The starting design is a 113-residue nanobody (VHH) modelled against an SRPBCC family protein from Hypocreomycetidae. Every structure and outcome here is a computed prediction and may not reflect real binding.

Target sequence: MPATSKFVTRYASVVDVPVRNIWGLLASWGSERLWMPECTFSSLEGFGIGSIRELLFTNRPGITIRETLVAIDIENYTIRFKVDISVIQDALQYGNIKLTPVSETQTEVVWWGESDLDDETLKESLDKLYESFNIAIAEKLKA

Starting design: DVQLQASGGGSVQAGGSLRLSCVASQNNIFAYVSGWYRQVPGSQRERVALIGVIIDDYAGSVEGRFTISRDNAKNSIYLQMNNLKPEDSAVYYCRASYKTVYWGQGTQVTVSS

This is the structural model for those sequences.
């Protein structure tokens, strides 16, 4: 029986940064150590669709997160990626980003997650993670 | 058939410390998302501390006083509770999310003034 993922949670906030600046940061696959909280290593294997970023974090020694770029659309400012975490095999998990300009200087940054795990704890974890990402983006790119 | 066994509860005076442990009967149960919850009779179970995918999270009432940790080699998570207050008195439950959800049976913490 094929596994399917389902919606877990959505987080959105407005960041006081123009959309193109945020896009440049988020679409630069493999450069996440520059902005992502607690990230100490990031690399890129391959290029374009199907490329894999590998991420290591200070607070998770011995855990490797590998994320495959599944879709990217500059016209609509969307990114979709598959999440593979070294300590949980065979989970089907995805992350998604959408940017929407609110003004010349402000962007709504939306994250949402999908998983084949039906777990309230995962929802809480992802909500906090996505909030931390938007804070870090704002800090990295503030004028 | 996974079992989570919580231990380390007990009675302590306000200002004291306790360390809770939770051991899983199989490997990898705590390898993903895990945490500690607590419940006072008549209330809903509330999150105390969470080991998330990348970020740990704490309830505001315990931040700075409690520390969650994980030892995957021992199939265990822990909750170090410092500067305990009477409002921390509850049954504490460990939880793991690894392909499905597992709960421990709880351990009582009682803090006297």
């Amino acid at each position: 029986m094929p596994a399917t993922s389902k919606f877990v949670t959505r987080y959105a906030s407005v960041v006081d940064v123009p959309v193109r600046n945020i896009w440049g940061l988020l679409a630069s696959w493999g450069s996440e150590r520059l902005w992502m909280p607690e990230c100490t290593f990031s690399s890129l294997e391959g290029f374009g669709i199907g490329s894999i970023r590998e991420l290591l974090f200070t607070n998770r020694p011995g855990i490797t997160i590998r994320e495959t770029l599944v879709a990217i659309d500059i016209e609509n400012y969307t990114i979709r990626f598959k999440v593979d975490i070294s300590v949980i095999q065979d989970a089907l998990q995805y992350g998604n980003i959408k940017l929407t300009p609110v003004s010349e200087t402000q962007t709504e940054v939306v994250w949402w997650g999908e998983s084949d795990l039906d777990d309230e704890t995962l929802k809480e974890s992802l909500d906090k993670l996505y909030e931390s990402f938007n804070i870090a983006i704002a800090e990295k790119l503030k004028a | 058939d996974v079992q989570l066994q919580a231990s380390g509860g007990g009675s302590v005076q306000a200002g004291g410390s306790l360390r809770l442990s939770c051991v899983a009967s199989q490997n990898n149960i705590f390898a993903y998302v895990s945490g500690w919850y607590r419940q006072v009779p008549g209330s809903q179970r509330e999150r105390v501390a969470l080991i998330g995918v990348i970020i740990d999270d704490y309830a505001g009432s315990v931040e700075g006083r409690f520390t969650i940790s994980r030892d995957n080699a021992k199939n265990s998570i822990y909750l170090q509770m410092n500067n305990l207050k009477p409002e921390d008195s509850a049954v504490y439950y460990c939880r793991a999310s690894y392909k499905t959800v597992y709960w421990g049976q709880g351990t009582q913490v009682t803090v006297s003034s």

Numbering runs sequentially along each chain, without an antibody scheme. The binder's CDR2 backbone hydrogen-bonds to target Asn59 and Arg60, while its Ile54 rests against target Phe57, Ile65 and Leu129. In CDR1, Tyr32 sits among target Ile85, Ile88, Leu117 and Leu122. CDR3 Arg95 and framework Arg47 form salt bridges with target Asp119 and Glu124, respectively. Each candidate carries binder substitutions made on the parent, the best design so far.

## Candidate 1

Tyr32Leu/Gly52Glu ranks far lower than the parent. Binder Tyr32 normally hydrogen-bonds to target Gln93, and the Gly52 backbone to target Arg60. The candidate cannot be placed reliably, so its contacts are unknown. Glutamate may be too large for the glycine's space.

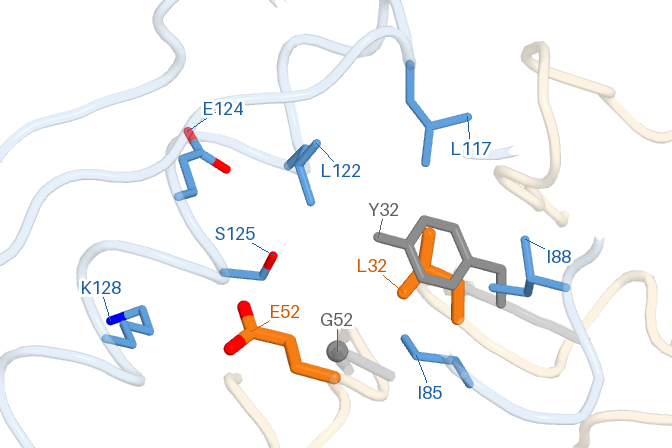
Tyr32Leu/Gly52Glu, with old side chains gray, new ones orange and target residues, including Ile88, Leu122 and Glu124, blue. Here and below, any dashes link polar atoms that lie close in one sampled model; the description keeps to bonds found in a majority of the models.

## Candidate 2

Asp56Pro/Tyr98Asp scores far below the parent, with no dependable binding geometry. Proline removes the charge that pairs with target Arg60, and aspartate replaces a ring lying against target Ile88. Either loss could matter.

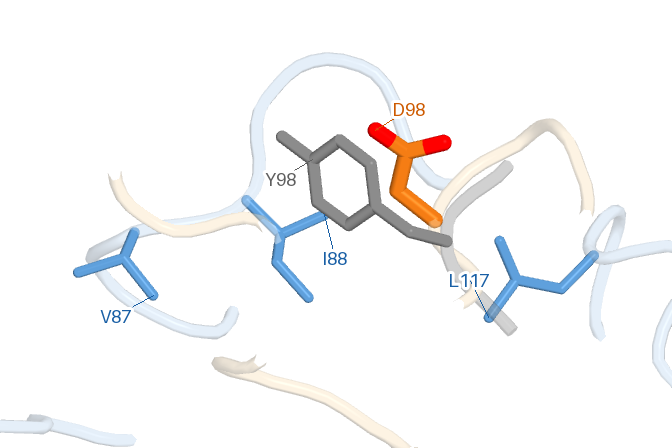
Tyr98Asp beside target Val87, Ile88 and Leu117.

## Candidate 3

With Leu50Phe/Lys99Gly, the design ranks lower. Binder Leu50 touches target Thr121 and Glu124, whereas phenylalanine meets Ser125 and Lys128, a turn along the helix, perhaps a poorer fit. Glycine gives up only glancing contacts with target Ile88 and Gln89, but may loosen CDR3.

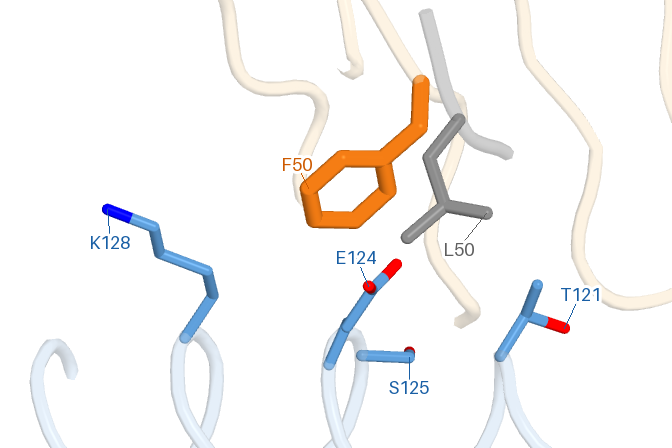
Leu50Phe with target Thr121, Glu124, Ser125 and Lys128.

## Candidate 4

Tyr32Phe/Gly52Asp ranks much lower, and no trustworthy pose emerges. Phenylalanine keeps the ring but lacks the hydroxyl suited to bonding with target Gln93. That change is fairly mild, so suspicion falls on replacing binder Gly52, though the effects are not separated.

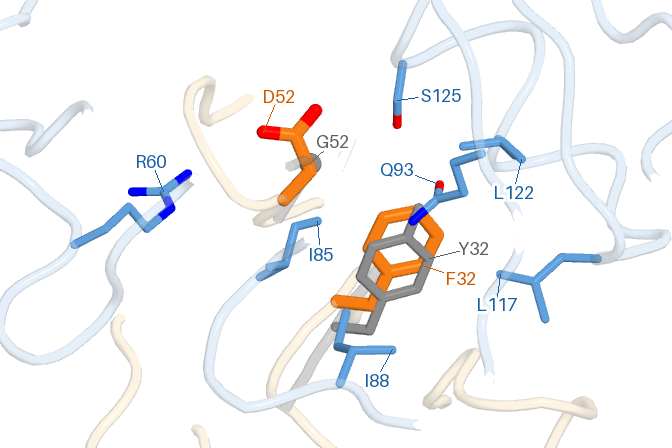
Tyr32Phe/Gly52Asp among target Arg60, Ile88, Gln93 and Ser125.

## Candidate 5

Asp56Gln/Ser97Glu scores far below the parent. Its placement is uncertain, leaving only chemical inference. Glutamine cannot keep the salt bridge to target Arg60, and glutamate puts an acid where serine hydrogen-bonds to the acidic target Asp119.

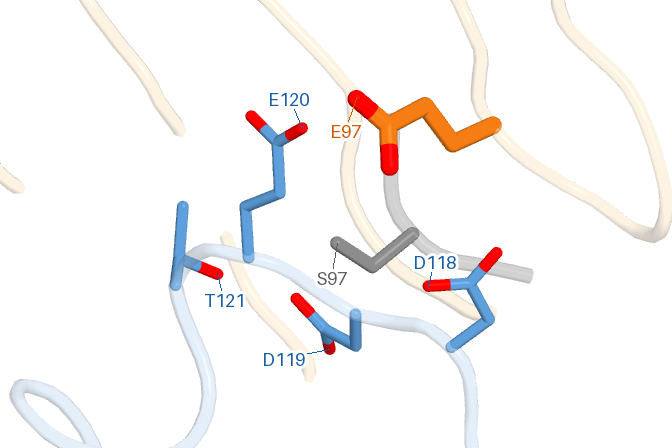
Ser97Glu near target Asp118, Asp119, Glu120 and Thr121.

## Candidate 6

Val33Leu/Ile51Ser ranks higher and becomes the parent. Binder residue 33 moves its packing from target Thr121 to Leu122. Serine hydrogen-bonds to target Arg60, which isoleucine only grazes, and binder Arg70 now leans on that arginine too. Binder Tyr37 loses its bond to target Thr121. A small polar partner plausibly suits Arg60, but either substitution could supply the gain.

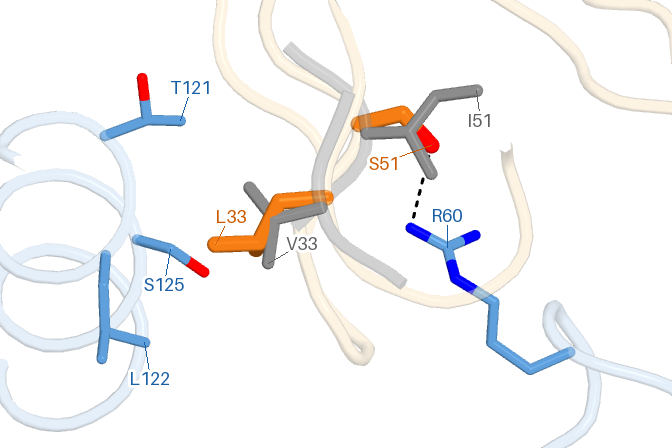
Val33Leu/Ile51Ser with target Arg60, Thr121 and Leu122.

## Candidate 7

Leu33Glu/Asp57Glu scores far below the new parent. Binder Glu33 keeps touching target Leu122 and bonds to Ser125, but lies near target Asp119, where repulsion is likely. Binder Glu57 still contacts target Lys128 without the salt bridge that aspartate makes in the parent.

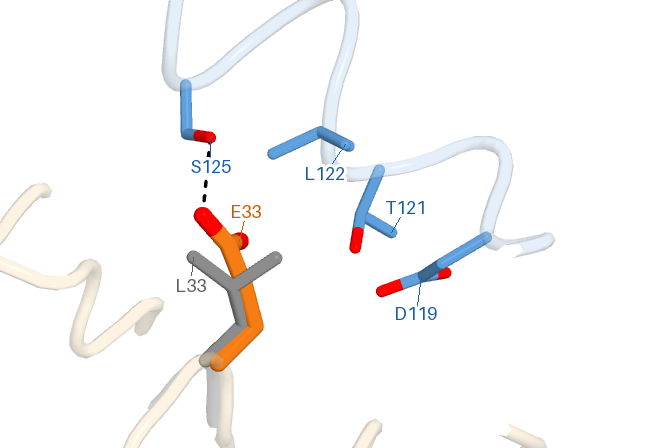
Leu33Glu near target Asp119, Leu122 and Ser125.

## Candidate 8

The Val53Pro/Asp56Ile pair ranks far lower. Proline preserves the backbone bond to target Arg60 but loses valine's contact with target Ile85. Isoleucine forfeits the Arg60 salt bridge and merely brushes target Asn59. New CDR1 contacts apparently cannot compensate.

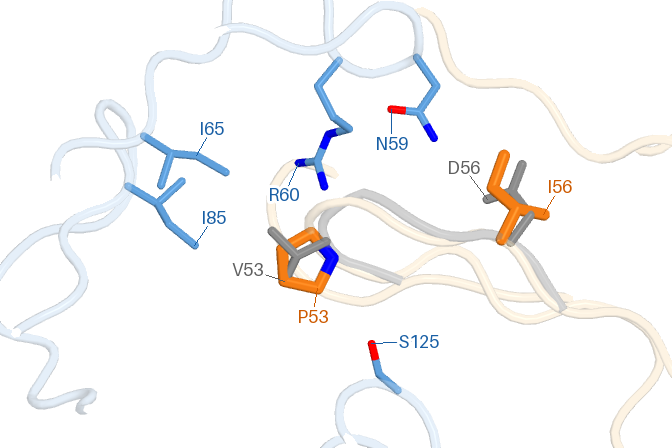
Val53Pro/Asp56Ile with target Asn59, Arg60 and Ile85.

## Candidate 9

Leu33Trp/Ile55Phe scores far below the parent. Tryptophan spreads from target Leu122 onto Thr121 and Ser125, while phenylalanine keeps target Leu129 and adds Glu38 and a backbone bond to Arg60. However, binder Leu50 loses target Glu124 and Ser125, suggesting that the added bulk disturbs neighbouring packing.

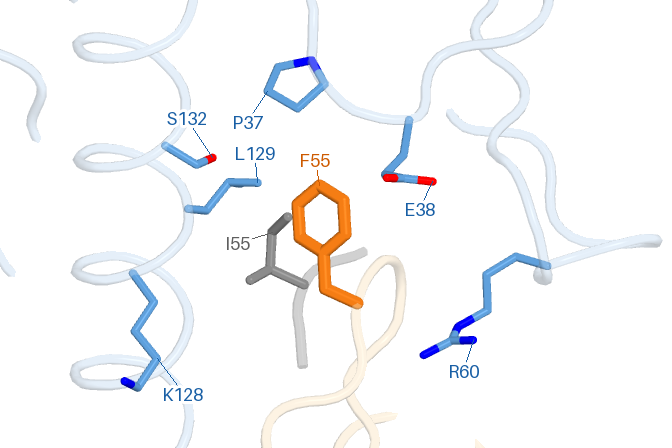
Ile55Phe among target Glu38, Arg60 and Leu129.

## Candidate 10

With Leu33Ile/Ser51Ile, the design ranks lower. Binder Ile33 reaches target Thr121 and Ser125 as well as Leu122. Restoring binder Ile51 removes the hydrogen bond to target Arg60, and binder Arg70 stops packing there. This supports a role for the serine without isolating it.

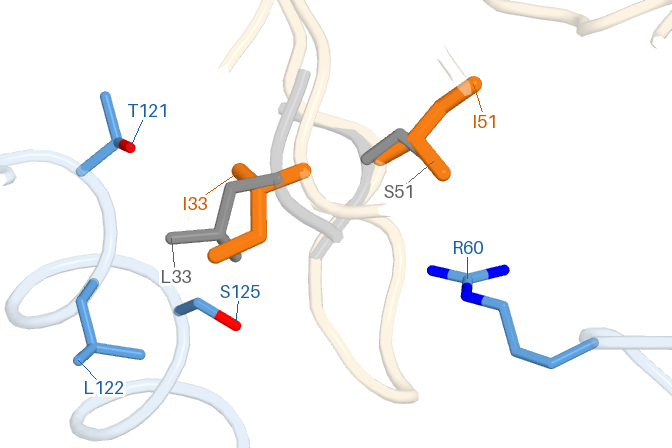
Leu33Ile/Ser51Ile beside target Arg60, Thr121, Leu122 and Ser125.

## Candidate 11

Ser51Lys/Asp56Gly ranks much lower. Both the serine's hydrogen bond and the aspartate's salt bridge to target Arg60 disappear, and lysine finds no stable partner. The binder shifts, also losing its Gly52 backbone bond. A more positive CDR2 probably suits the target arginine poorly.

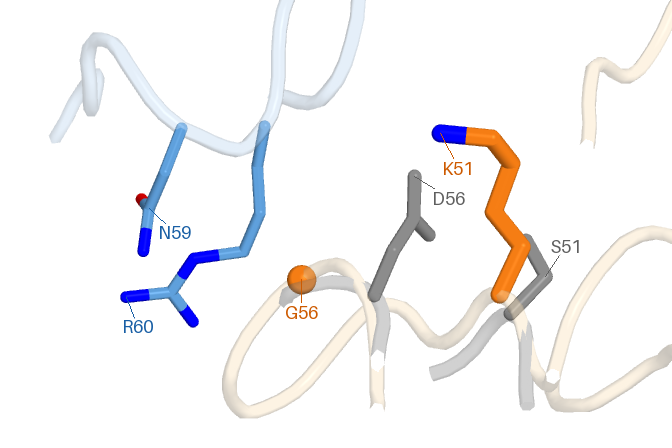
Ser51Lys/Asp56Gly near target Asn59 and Arg60, with the old binder laid onto the new pose.

## Candidate 12

Ile55Trp/Tyr98Phe scores below the parent. Tryptophan extends beyond target Leu129 to Pro37, Glu38 and Ser132, hydrogen-bonding to the last. Phenylalanine lies against target Val87 and Ile88 but lacks tyrosine's bond to the Val87 backbone. That loss, or tryptophan's bulk, may outweigh the added contacts.

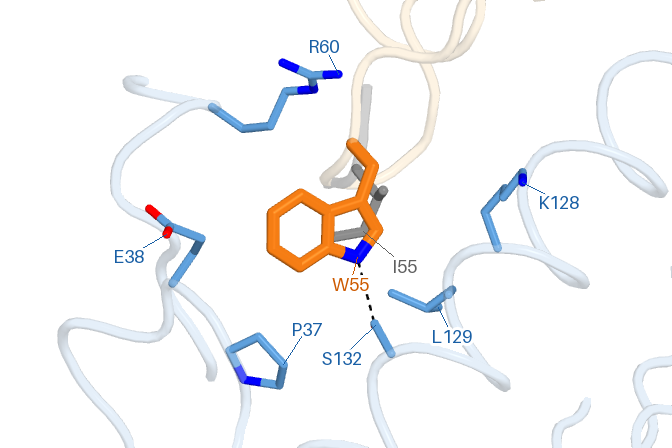
Ile55Trp among target Pro37, Glu38, Leu129 and Ser132.

## Candidate 13

Asp57Gly/Arg95Lys ranks about level with the parent and is not carried forward. Lysine retains arginine's salt bridge to target Asp119 and hydrogen bond to Thr121. Glycine surrenders the salt bridge to target Lys128, which may be dispensable or offset by renewed contacts from binder Tyr37 and Val101.

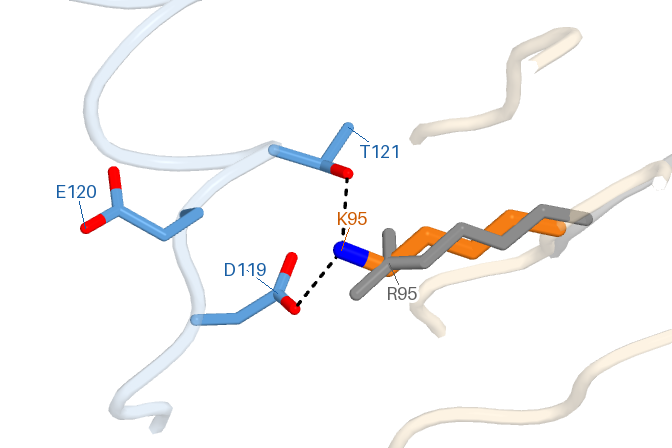
Arg95Lys with target Asp119, Glu120 and Thr121.

## Candidate 14

Leu33Tyr/Ser51Asp scores far below the parent. Tyrosine adds contacts with target Thr121 and Ser125, but aspartate, despite its complementary charge, does not take over serine's bond to target Arg60. The binder moves, and its Leu50 loses target Glu124 and Ser125, as in the Trp33 candidate. Crowding by a large ring is a plausible cause.

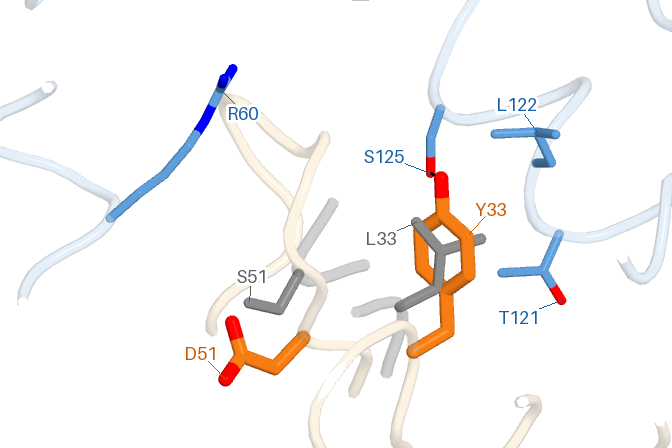
Leu33Tyr/Ser51Asp near target Arg60, Thr121, Leu122 and Ser125.

## Candidate 15

Asn28Thr/Gly52Lys ranks far lower and yields no reliable complex. In the parent, binder Asn28 only skims target Val87, whereas Gly52 bonds through its backbone to target Arg60. Replacements of either charge now accompany an uncertain pose, suggesting a need for glycine's size or flexibility.

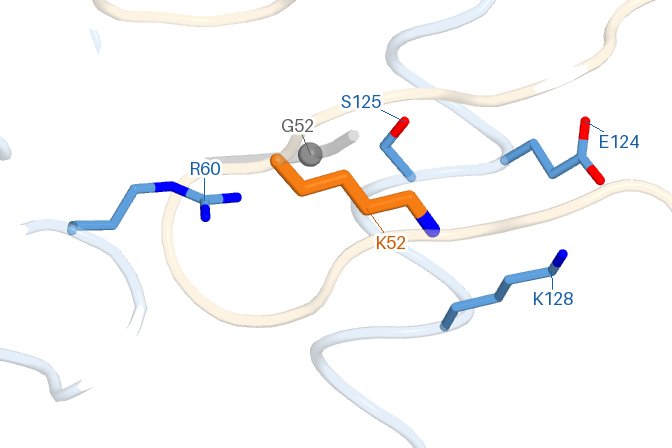
Gly52Lys among target Arg60, Glu124, Ser125 and Lys128.

## Candidate 16

Tyr32Lys/Leu33Val scores above the parent and replaces it. Lysine keeps contact with target Ile88 but gives up tyrosine's contacts with Ile85, Leu117 and Gln93. Valine fits against target Thr121 and Ser125 as well as Leu122. Binder Asn28 now meets target Val87, binder Ala31 moves onto Ile88, and binder Tyr37 regains its bond to Thr121. Slimmer side chains may let CDR1 settle better, though neither substitution is tested alone.

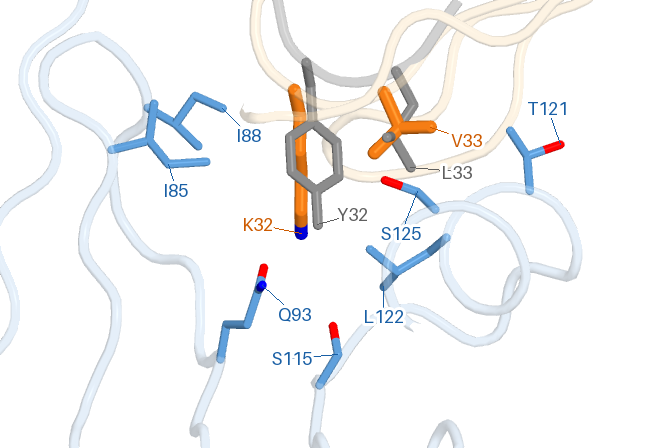
Tyr32Lys/Leu33Val with target Ile88, Gln93, Thr121, Leu122 and Ser125.

## Candidate 17

Lys32Asn/Ile54Val ranks lower than this parent. Asparagine still touches target Ile88, and valine still touches target Phe57 and Leu129. The backbone bond from binder residue 54 to target Asn59 is lost, as is the bond from binder Tyr37 to target Thr121. The shorter side chains may seat the loops less well.

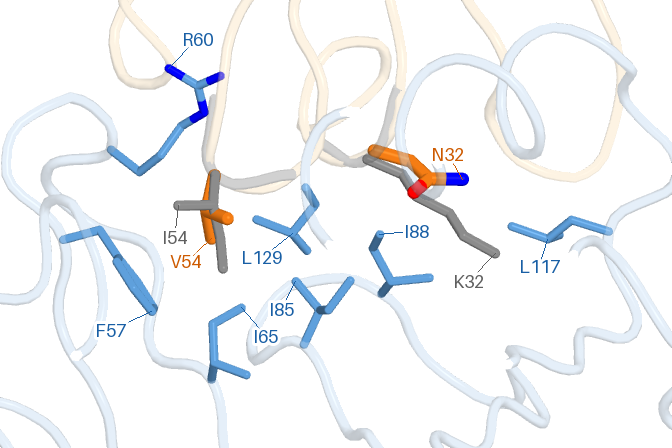
Lys32Asn/Ile54Val among target Phe57, Ile65, Ile88 and Leu129.

## The final design

Candidate 16 is the best overall, ranking far higher than the start with a confidently predicted interface. Because binder position 33 returns to valine, its net substitutions are Tyr32Lys/Ile51Ser.

Final sequence: DVQLQASGGGSVQAGGSLRLSCVASQNNIFAKVSGWYRQVPGSQRERVALSGVIIDDYAGSVEGRFTISRDNAKNSIYLQMNNLKPEDSAVYYCRASYKTVYWGQGTQVTVSS

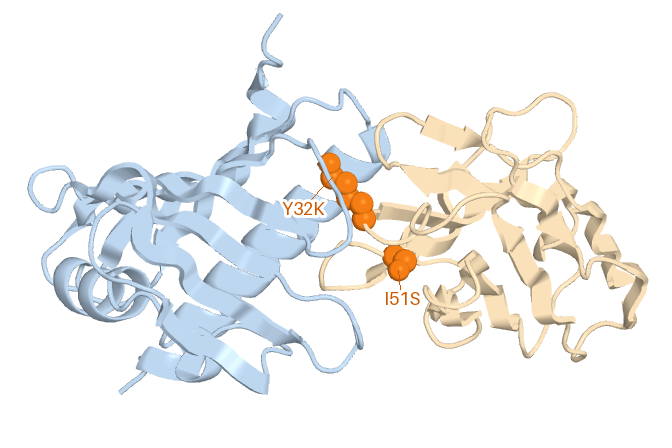
The final complex, with the target pale blue, the binder pale orange and the Tyr32Lys/Ile51Ser side chains as orange spheres.

## What this target wants

The predictions favor a CDR2 that surrounds target Arg60 with a small polar Ser51, an acidic Asp56 and the backbone of Gly52 and Val53. Aliphatic binder residues at 53, 54 and 55 cover target Ile85, Phe57 and Leu129.

Along the target helix from Thr121 to Ser125, they favor modest hydrophobic side chains such as binder Val33 and Leu50, supported by polar contacts from Tyr37 and Arg47. Target Asp119 pairs with a positive residue at binder position 95 and with Ser97. Binder Lys32 and Tyr98 cover target Ile88, so position 32 need not be aromatic.

The predictions disfavor charged replacements for binder Gly52, loss of Asp56, acids near target Asp119, and large rings at binder positions 33, 50 and 55. Since substitutions come in pairs, these individual preferences remain inferences. Extra contacts alone do not ensure better predicted binding.